# Mutating a minibinder against a pyridoxamine 5'-phosphate oxidase domain protein

The target is a pyridoxamine 5'-phosphate oxidase N-terminal domain-containing protein from Sporomusaceae.

Target sequence: MTNETQCTKSLITINSEIKDVILASPFIALASVSETGQPHLIVVGKVKEIRDDSHLVFGVYKMDVTRQNLSQTGDLQVVAVSGKVGYRFTGKAVVQDSELVFSIHQVDTLL

Starting minibinder: MKFKFNGYGVSIEIEADDLSPEDAELLIRAFYDLVTETVKRYNGKISEEEIKELIEAIKKALKS

Predicted structure:
């Protein structure tokens, strides 16, 4: 029986088109999930940094429930939209030193 | 505006000021996508009609 002890992460590096949408998005939507499976959805302003084309960094202002969920599951989905184009990112996040650092594992289009 | 909702197995908090009509529509599209995908992944029981009701509640909150 194979379990999740194999810790190979499949990071996605994003291209300039996707980065442009993230940076132009008027807001960023986040969905975290609790250990009991309840999603918590919020909106934040802008990304602080796109790190190494594979991580999104956010501030943690007004994120009490999100921080609790991330400490339990680490799961996060992120949506950025600009004009008629949007992307949903799926992956893992941790909070370190008042920063939420999100690692991109999957990218999907909204439409 | 400030919107809080807890129902259908999902919790939502939105705080957004002075969104243009275009940005409000983008927010609706983003939340429709996230509610649909996240709830499907974890809840499975939310109906399409309940999603529409939730989205309409967000739309009303975005209109002053």
């Amino acid at each position: 029986m194979t379990n999740e002890t194999q810790c190979t992460k499949s990071l996605i590096t994003i291209n300039s088109e996707i980065k442009d949408v993230i940076l132009a998005s008027p807001f960023i939507a986040l969905a975290s999930v609790s250990e009991t499976g309840q999603p918590h959805l919020i909106v934040v302003g802008k990304v602080k940094e796109i790190r190494d084309d594979s991580h999104l960094v956010f501030g943690v202002y007004k994120m009490d429930v999100t921080r609790q969920n991330l400490s339990q599951t680490g799961d996060l989905q992120v949506v950025a939209v600009s004009g008629k184009v949007g992307y949903r990112f799926t992956g893992k996040a941790v909070v370190q030193d008042s920063e939420l650092v999100f690692s991109i594992h999957q990218v999907d289009t909204l439409l | 505006m400030k919107f809080k909702f807890n129902g259908y197995g999902v919790s939502i908090e939105i705080e957004a000021d002075d969104l243009s009509p275009e940005d409000a529509e983008l927010l609706i599209r983003a939340f429709y996508d996230l509610v649909t995908e996240t709830v499907k992944r974890y809840n499975g029981k939310i109906s399409e009609e309940e999603i529409k009701e939730l989205i309409e509640a967000i739309k009303k909150a975005l209109k002053s």

All structures and binding effects here are computed, and confirming them would take experiments.

1. What does D23L+Y42W do to the starting design, our first parent? It is predicted to impair binding. Binder L23 adds target F27 to the existing P26 contact, while W42 spreads from target V33 onto neighbors including P39, D75 and Q77. Binder L34 loses target L41, but the contacts do not clearly explain the result.

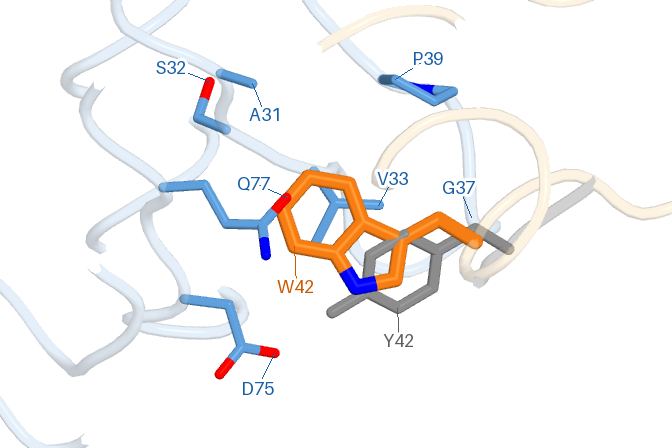
Y42W beside target V33, P39, D75 and Q77, with the old side chain gray, the new one orange and target residues blue. In every panel, a dashed line is a polar contact in that particular model; some don't hold up in repeat predictions, and the text doesn't count them.

2. How does I12K+V39G fare? This variant is expected to be a far weaker binder. Lysine gives up the isoleucine's contact with target L41, and glycine loses a faint touch on target P39. The pose shifts, breaking binder S11's backbone hydrogen bond to P39. A charge in a greasy spot or a glycine loosening the helix could be responsible.

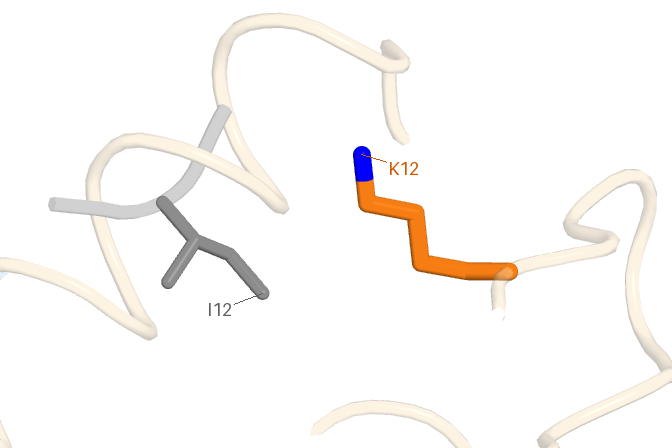
I12K, with the old binder laid onto the new pose and no target residue near enough to draw.

3. What about E15V+Y42I? The pair is expected to reduce affinity. Valine cannot keep the glutamate's salt bridge to target K62, and isoleucine meets target P39 instead of V33. Either loss could matter.

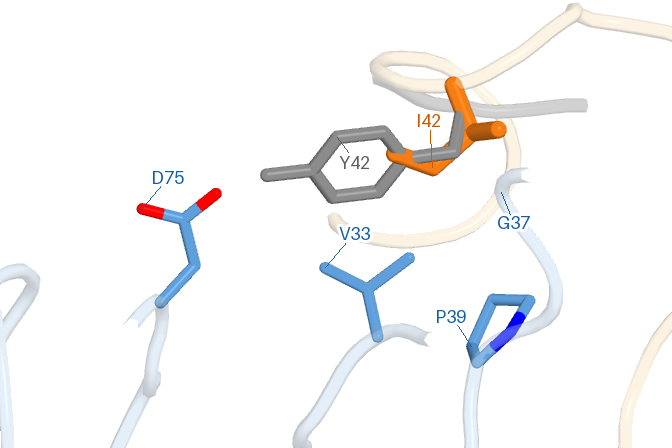
Y42I near target V33, P39 and D75.

4. Does N6F+L26Q change anything? It is predicted to be deleterious. Phenylalanine drops the hydrogen bond to target Q38. Glutamine keeps target F27 and V81 and bonds to the G83 backbone, but leaves P26. This nonpolar patch may prefer leucine to an amide.

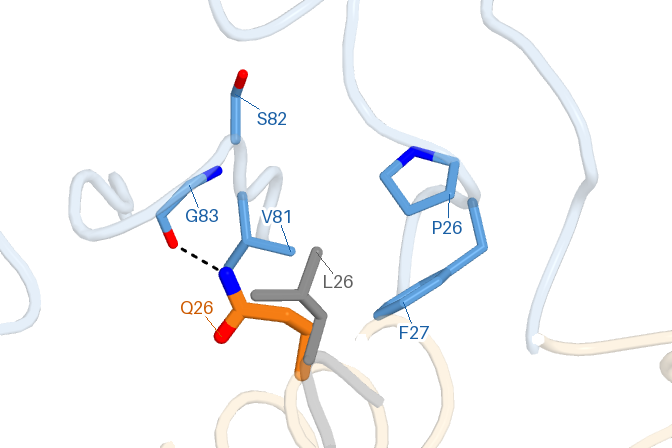
L26Q with target P26, F27, V81 and G83.

5. What happens with V35M+Y42H? The step is predicted to be neutral, so the parent stays. Methionine only grazes target L41, as valine did, and histidine preserves the contact with target V33. A smaller ring appears adequate there.

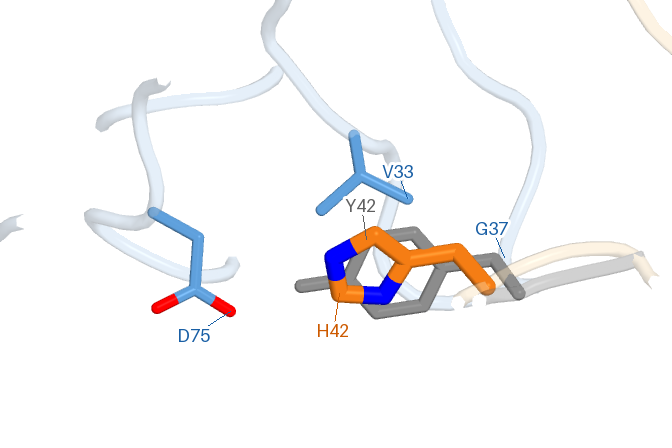
Y42H beside target V33, G37 and D75.

6. How does S11A+L34M compare with the parent? Affinity is expected to stay about the same, and neither mutation is kept. Alanine loses the side-chain hydrogen bond to target H40 but retains the backbone pairing with P39 and L41, which needs no hydroxyl. Methionine lets go of target A31 while still covering A29, L41 and V79.

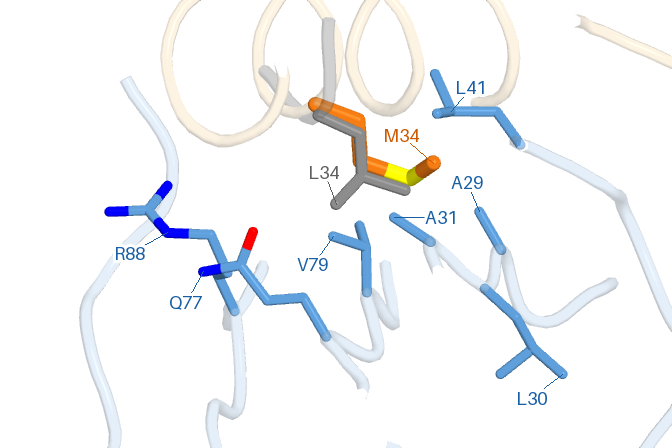
L34M among target A29, A31, L41 and V79.

7. And F31Y+L34M? This combination is predicted to impair binding. Binder F31 lay against target L41, I42 and V43; tyrosine keeps only the L41 packing and hydrogen-bonds to the I42 backbone. Methionine holds the leucine's contacts and was tolerated in step 6, making tyrosine the likelier cause.

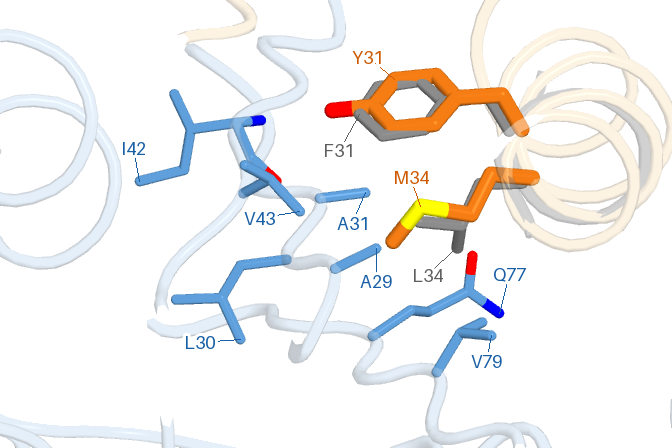
F31Y and L34M with target A29, A31, I42, V43 and V79.

8. What comes of S11K+L26K? The result is expected to be a weaker binder. Binder K11 keeps the backbone pairing but loses the hydrogen bond to target H40, and binder K26 loses target F27. That hydrogen bond seemed dispensable in step 6, so suspicion falls on placing a charge in the nonpolar patch around F27.

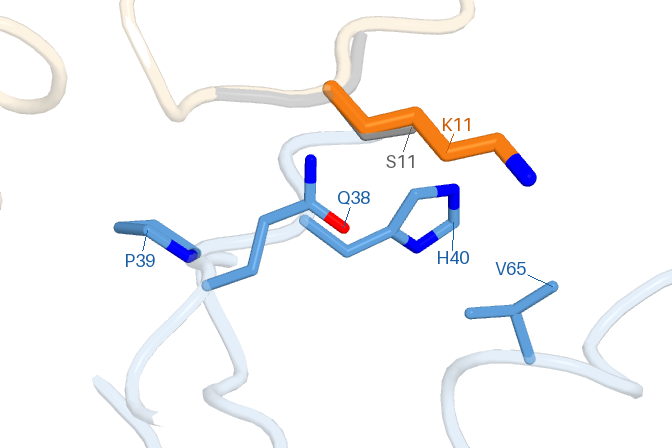
S11K near target Q38, P39 and H40.

9. Where does I12M+T38N lead? It is expected to reduce affinity. Methionine still touches target L41. Asparagine preserves the hydrogen bond to target Q77 but, lacking threonine's methyl group, no longer meets target A31. Binder I14 also loses target V43, so thinner nonpolar packing is a possible cause.

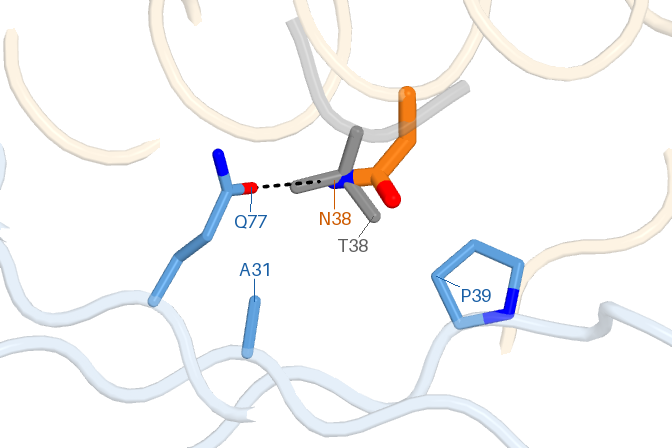
T38N with target A31, P39 and Q77.

10. What is the effect of S11T+F31Y? These mutations are predicted to be deleterious. Threonine keeps the strand pairing and moves its side-chain hydrogen bond from target H40 to Q38. Tyrosine exchanges packing against target I42 and V43 for hydrogen bonds to their backbone, which may not repay the cost of taking a hydroxyl out of water.

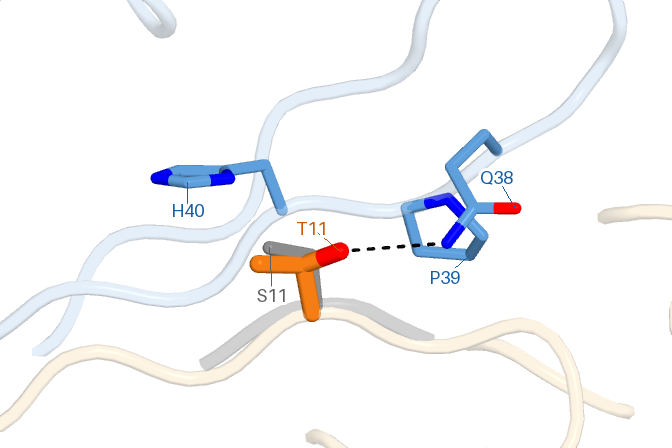
S11T beside target Q38, P39 and H40.

11. How about V35L+T38V? This step is predicted to improve binding, and it becomes the parent. The longer leucine settles against target L41, which binder V35 only brushed. Binder V38 rests against target Q77, giving up threonine's hydrogen bond to it and the contacts with A31 and P39. A more hydrophobic helix face plausibly helps, though neither mutation can be credited alone.

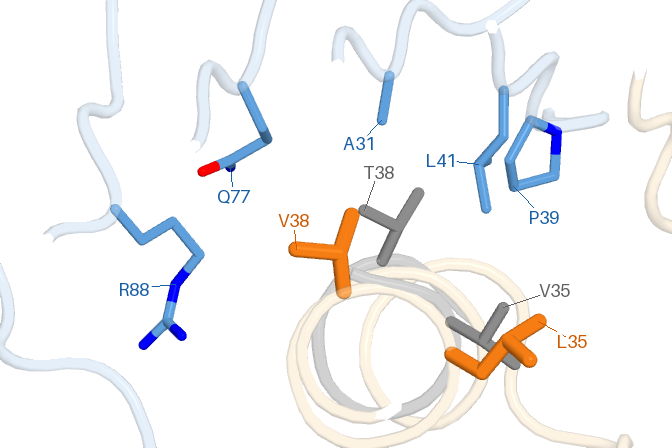
V35L and T38V with target A31, P39, L41 and Q77.

12. What does E37S+G44I do to this parent? It is expected to enhance affinity, and both mutations are carried forward. Glutamate leaned on target R88 and L111, whereas the short serine hydrogen-bonds to Q77 and R88. In the binder's loop, isoleucine reaches target P39, where glycine made no lasting contact. The gain could be polar, nonpolar or both.

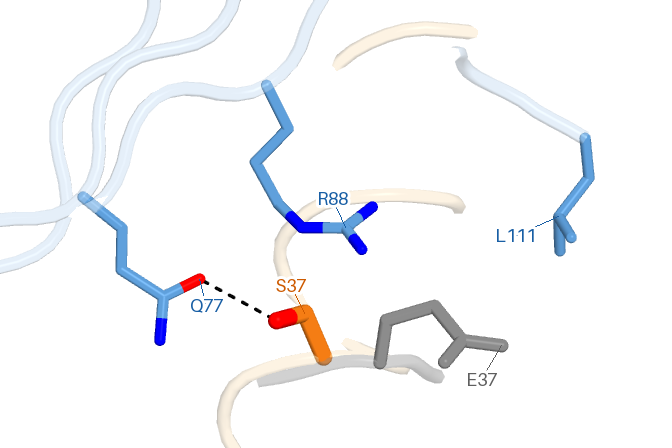
E37S near target Q77, R88 and L111.

13. What follows from L27F+L34P? The pair is predicted to impair binding severely. The new phenylalanine keeps target F27 and adds V43. Proline, however, retains only target L41 and V79 from the leucine's broad footprint, and binder S37 loses its hydrogen bond to target R88. Lacking a backbone NH, proline probably distorts the helix as well.

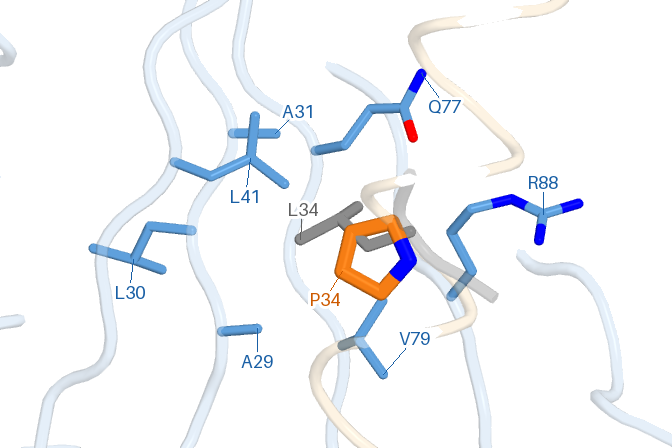
L34P among target A29, L30, A31, L41, Q77 and V79.

14. Does I12V+D18G make a difference? It is predicted to be neutral and is not adopted. In this parent, binder I12 only skims target H40 and L41, and valine still skims L41. Binder loop position 18 has no stable target contact with either side chain.

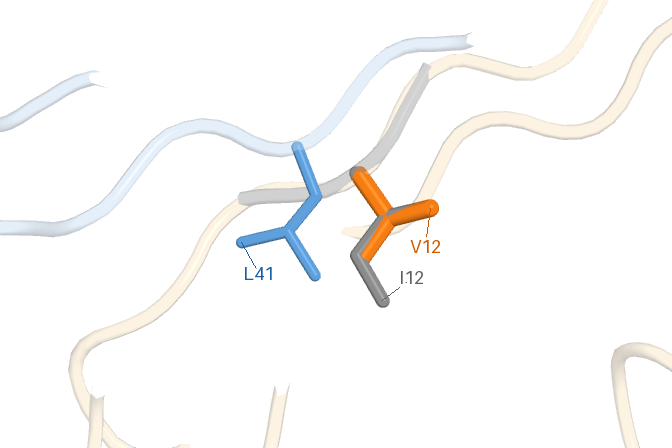
I12V next to target L41.

15. What about I12V+R41K? Affinity is expected to be essentially unchanged, leaving the parent in place. Valine behaves as before, while lysine keeps the arginine's positive charge and its glancing approach to target Q77 and T90.

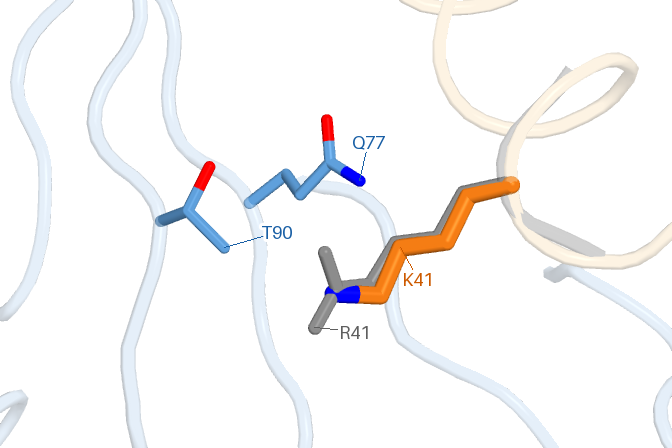
R41K beside target Q77 and T90.

16. How does A30L+V38T turn out? It is expected to be a weaker binder. Leucine adds target A80 to the alanine's contacts with F27, V79 and V81. Threonine touches target P39, as valine does in this parent. Elsewhere, binder F31 loses target A29 and binder S37 loses its hydrogen bond to target Q77. Extra bulk may nudge the helix, or threonine may undo part of step 11.

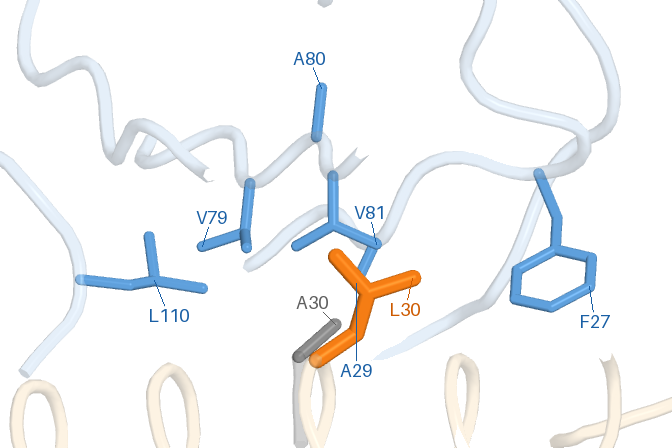
A30L with target F27, V79, A80 and V81.

17. What does S11N+F31Y bring? It is expected to reduce affinity. Asparagine maintains the backbone pairing without the hydrogen bond to target H40. Tyrosine again bonds to the backbone of target I42 and V43, losing the packing against them and A29. With varied partner mutations, F31Y has consistently accompanied a predicted loss.

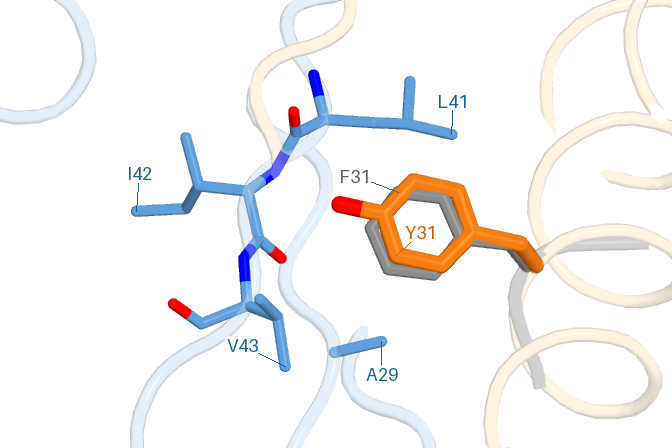
F31Y among target A29, L41, I42 and V43.

18. How does N6V+L34F compare? It is predicted to be neutral, so the parent stands. Valine forfeits the hydrogen bond to target Q38. Phenylalanine keeps the leucine's contacts and adds target R88, while binder D33 loses its salt bridge to that arginine. Gains and losses may cancel.

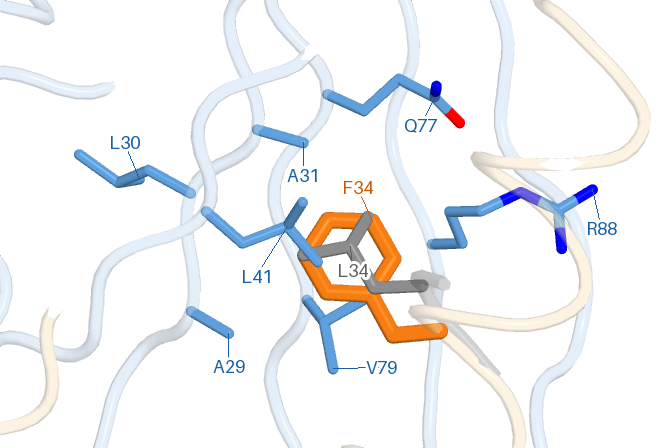
L34F with target A29, A31, L41, V79 and R88.

The best design overall comes from step 12. It carries V35L+E37S+T38V+G44I, has a confidently modelled interface, and is expected to be a stronger binder than the start.

Final sequence: MKFKFNGYGVSIEIEADDLSPEDAELLIRAFYDLLTSVVKRYNIKISEEEIKELIEAIKKALKS

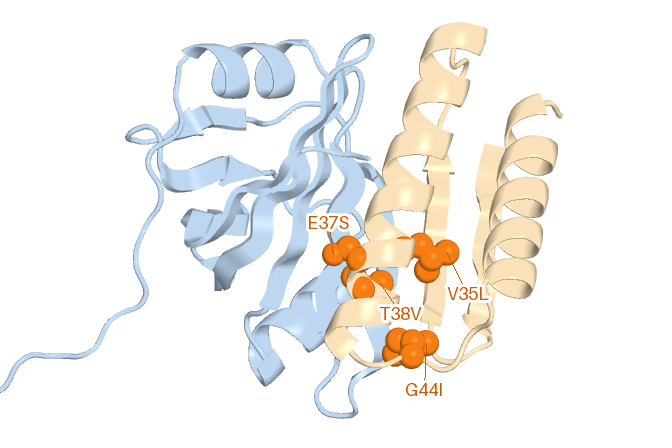
The final complex, with the target pale blue, the binder pale orange and the side chains of V35L, E37S, T38V and G44I as orange spheres.

So what does this target want? The predictions favor a binder strand whose positions 11 and 13 pair through the backbone with target P39 and L41, alongside a largely hydrophobic helix face. On that helix they favor leucine at 26 and a small alanine at 30 against target F27 and V81, phenylalanine at 31 against target L41 to V43, and a sizable nonpolar residue at 34, where leucine, methionine and phenylalanine all appear acceptable.

Nonpolar binder residues L35, V38 and I44 extend the coverage of target L41 and P39, and a tyrosine or histidine at 42 meets target V33. Around this core, the favored design pairs binder S37 with target Q77 and R88, and binder D33 and E15 with target R88 and K62, respectively.

Because the mutations came in pairs, individual preferences remain inferences. With that caution, the predictions argue against proline or glycine within the binder's helix, lysine at 12, polar or charged residues at 26, extra bulk at 30 and, most consistently, tyrosine at 31.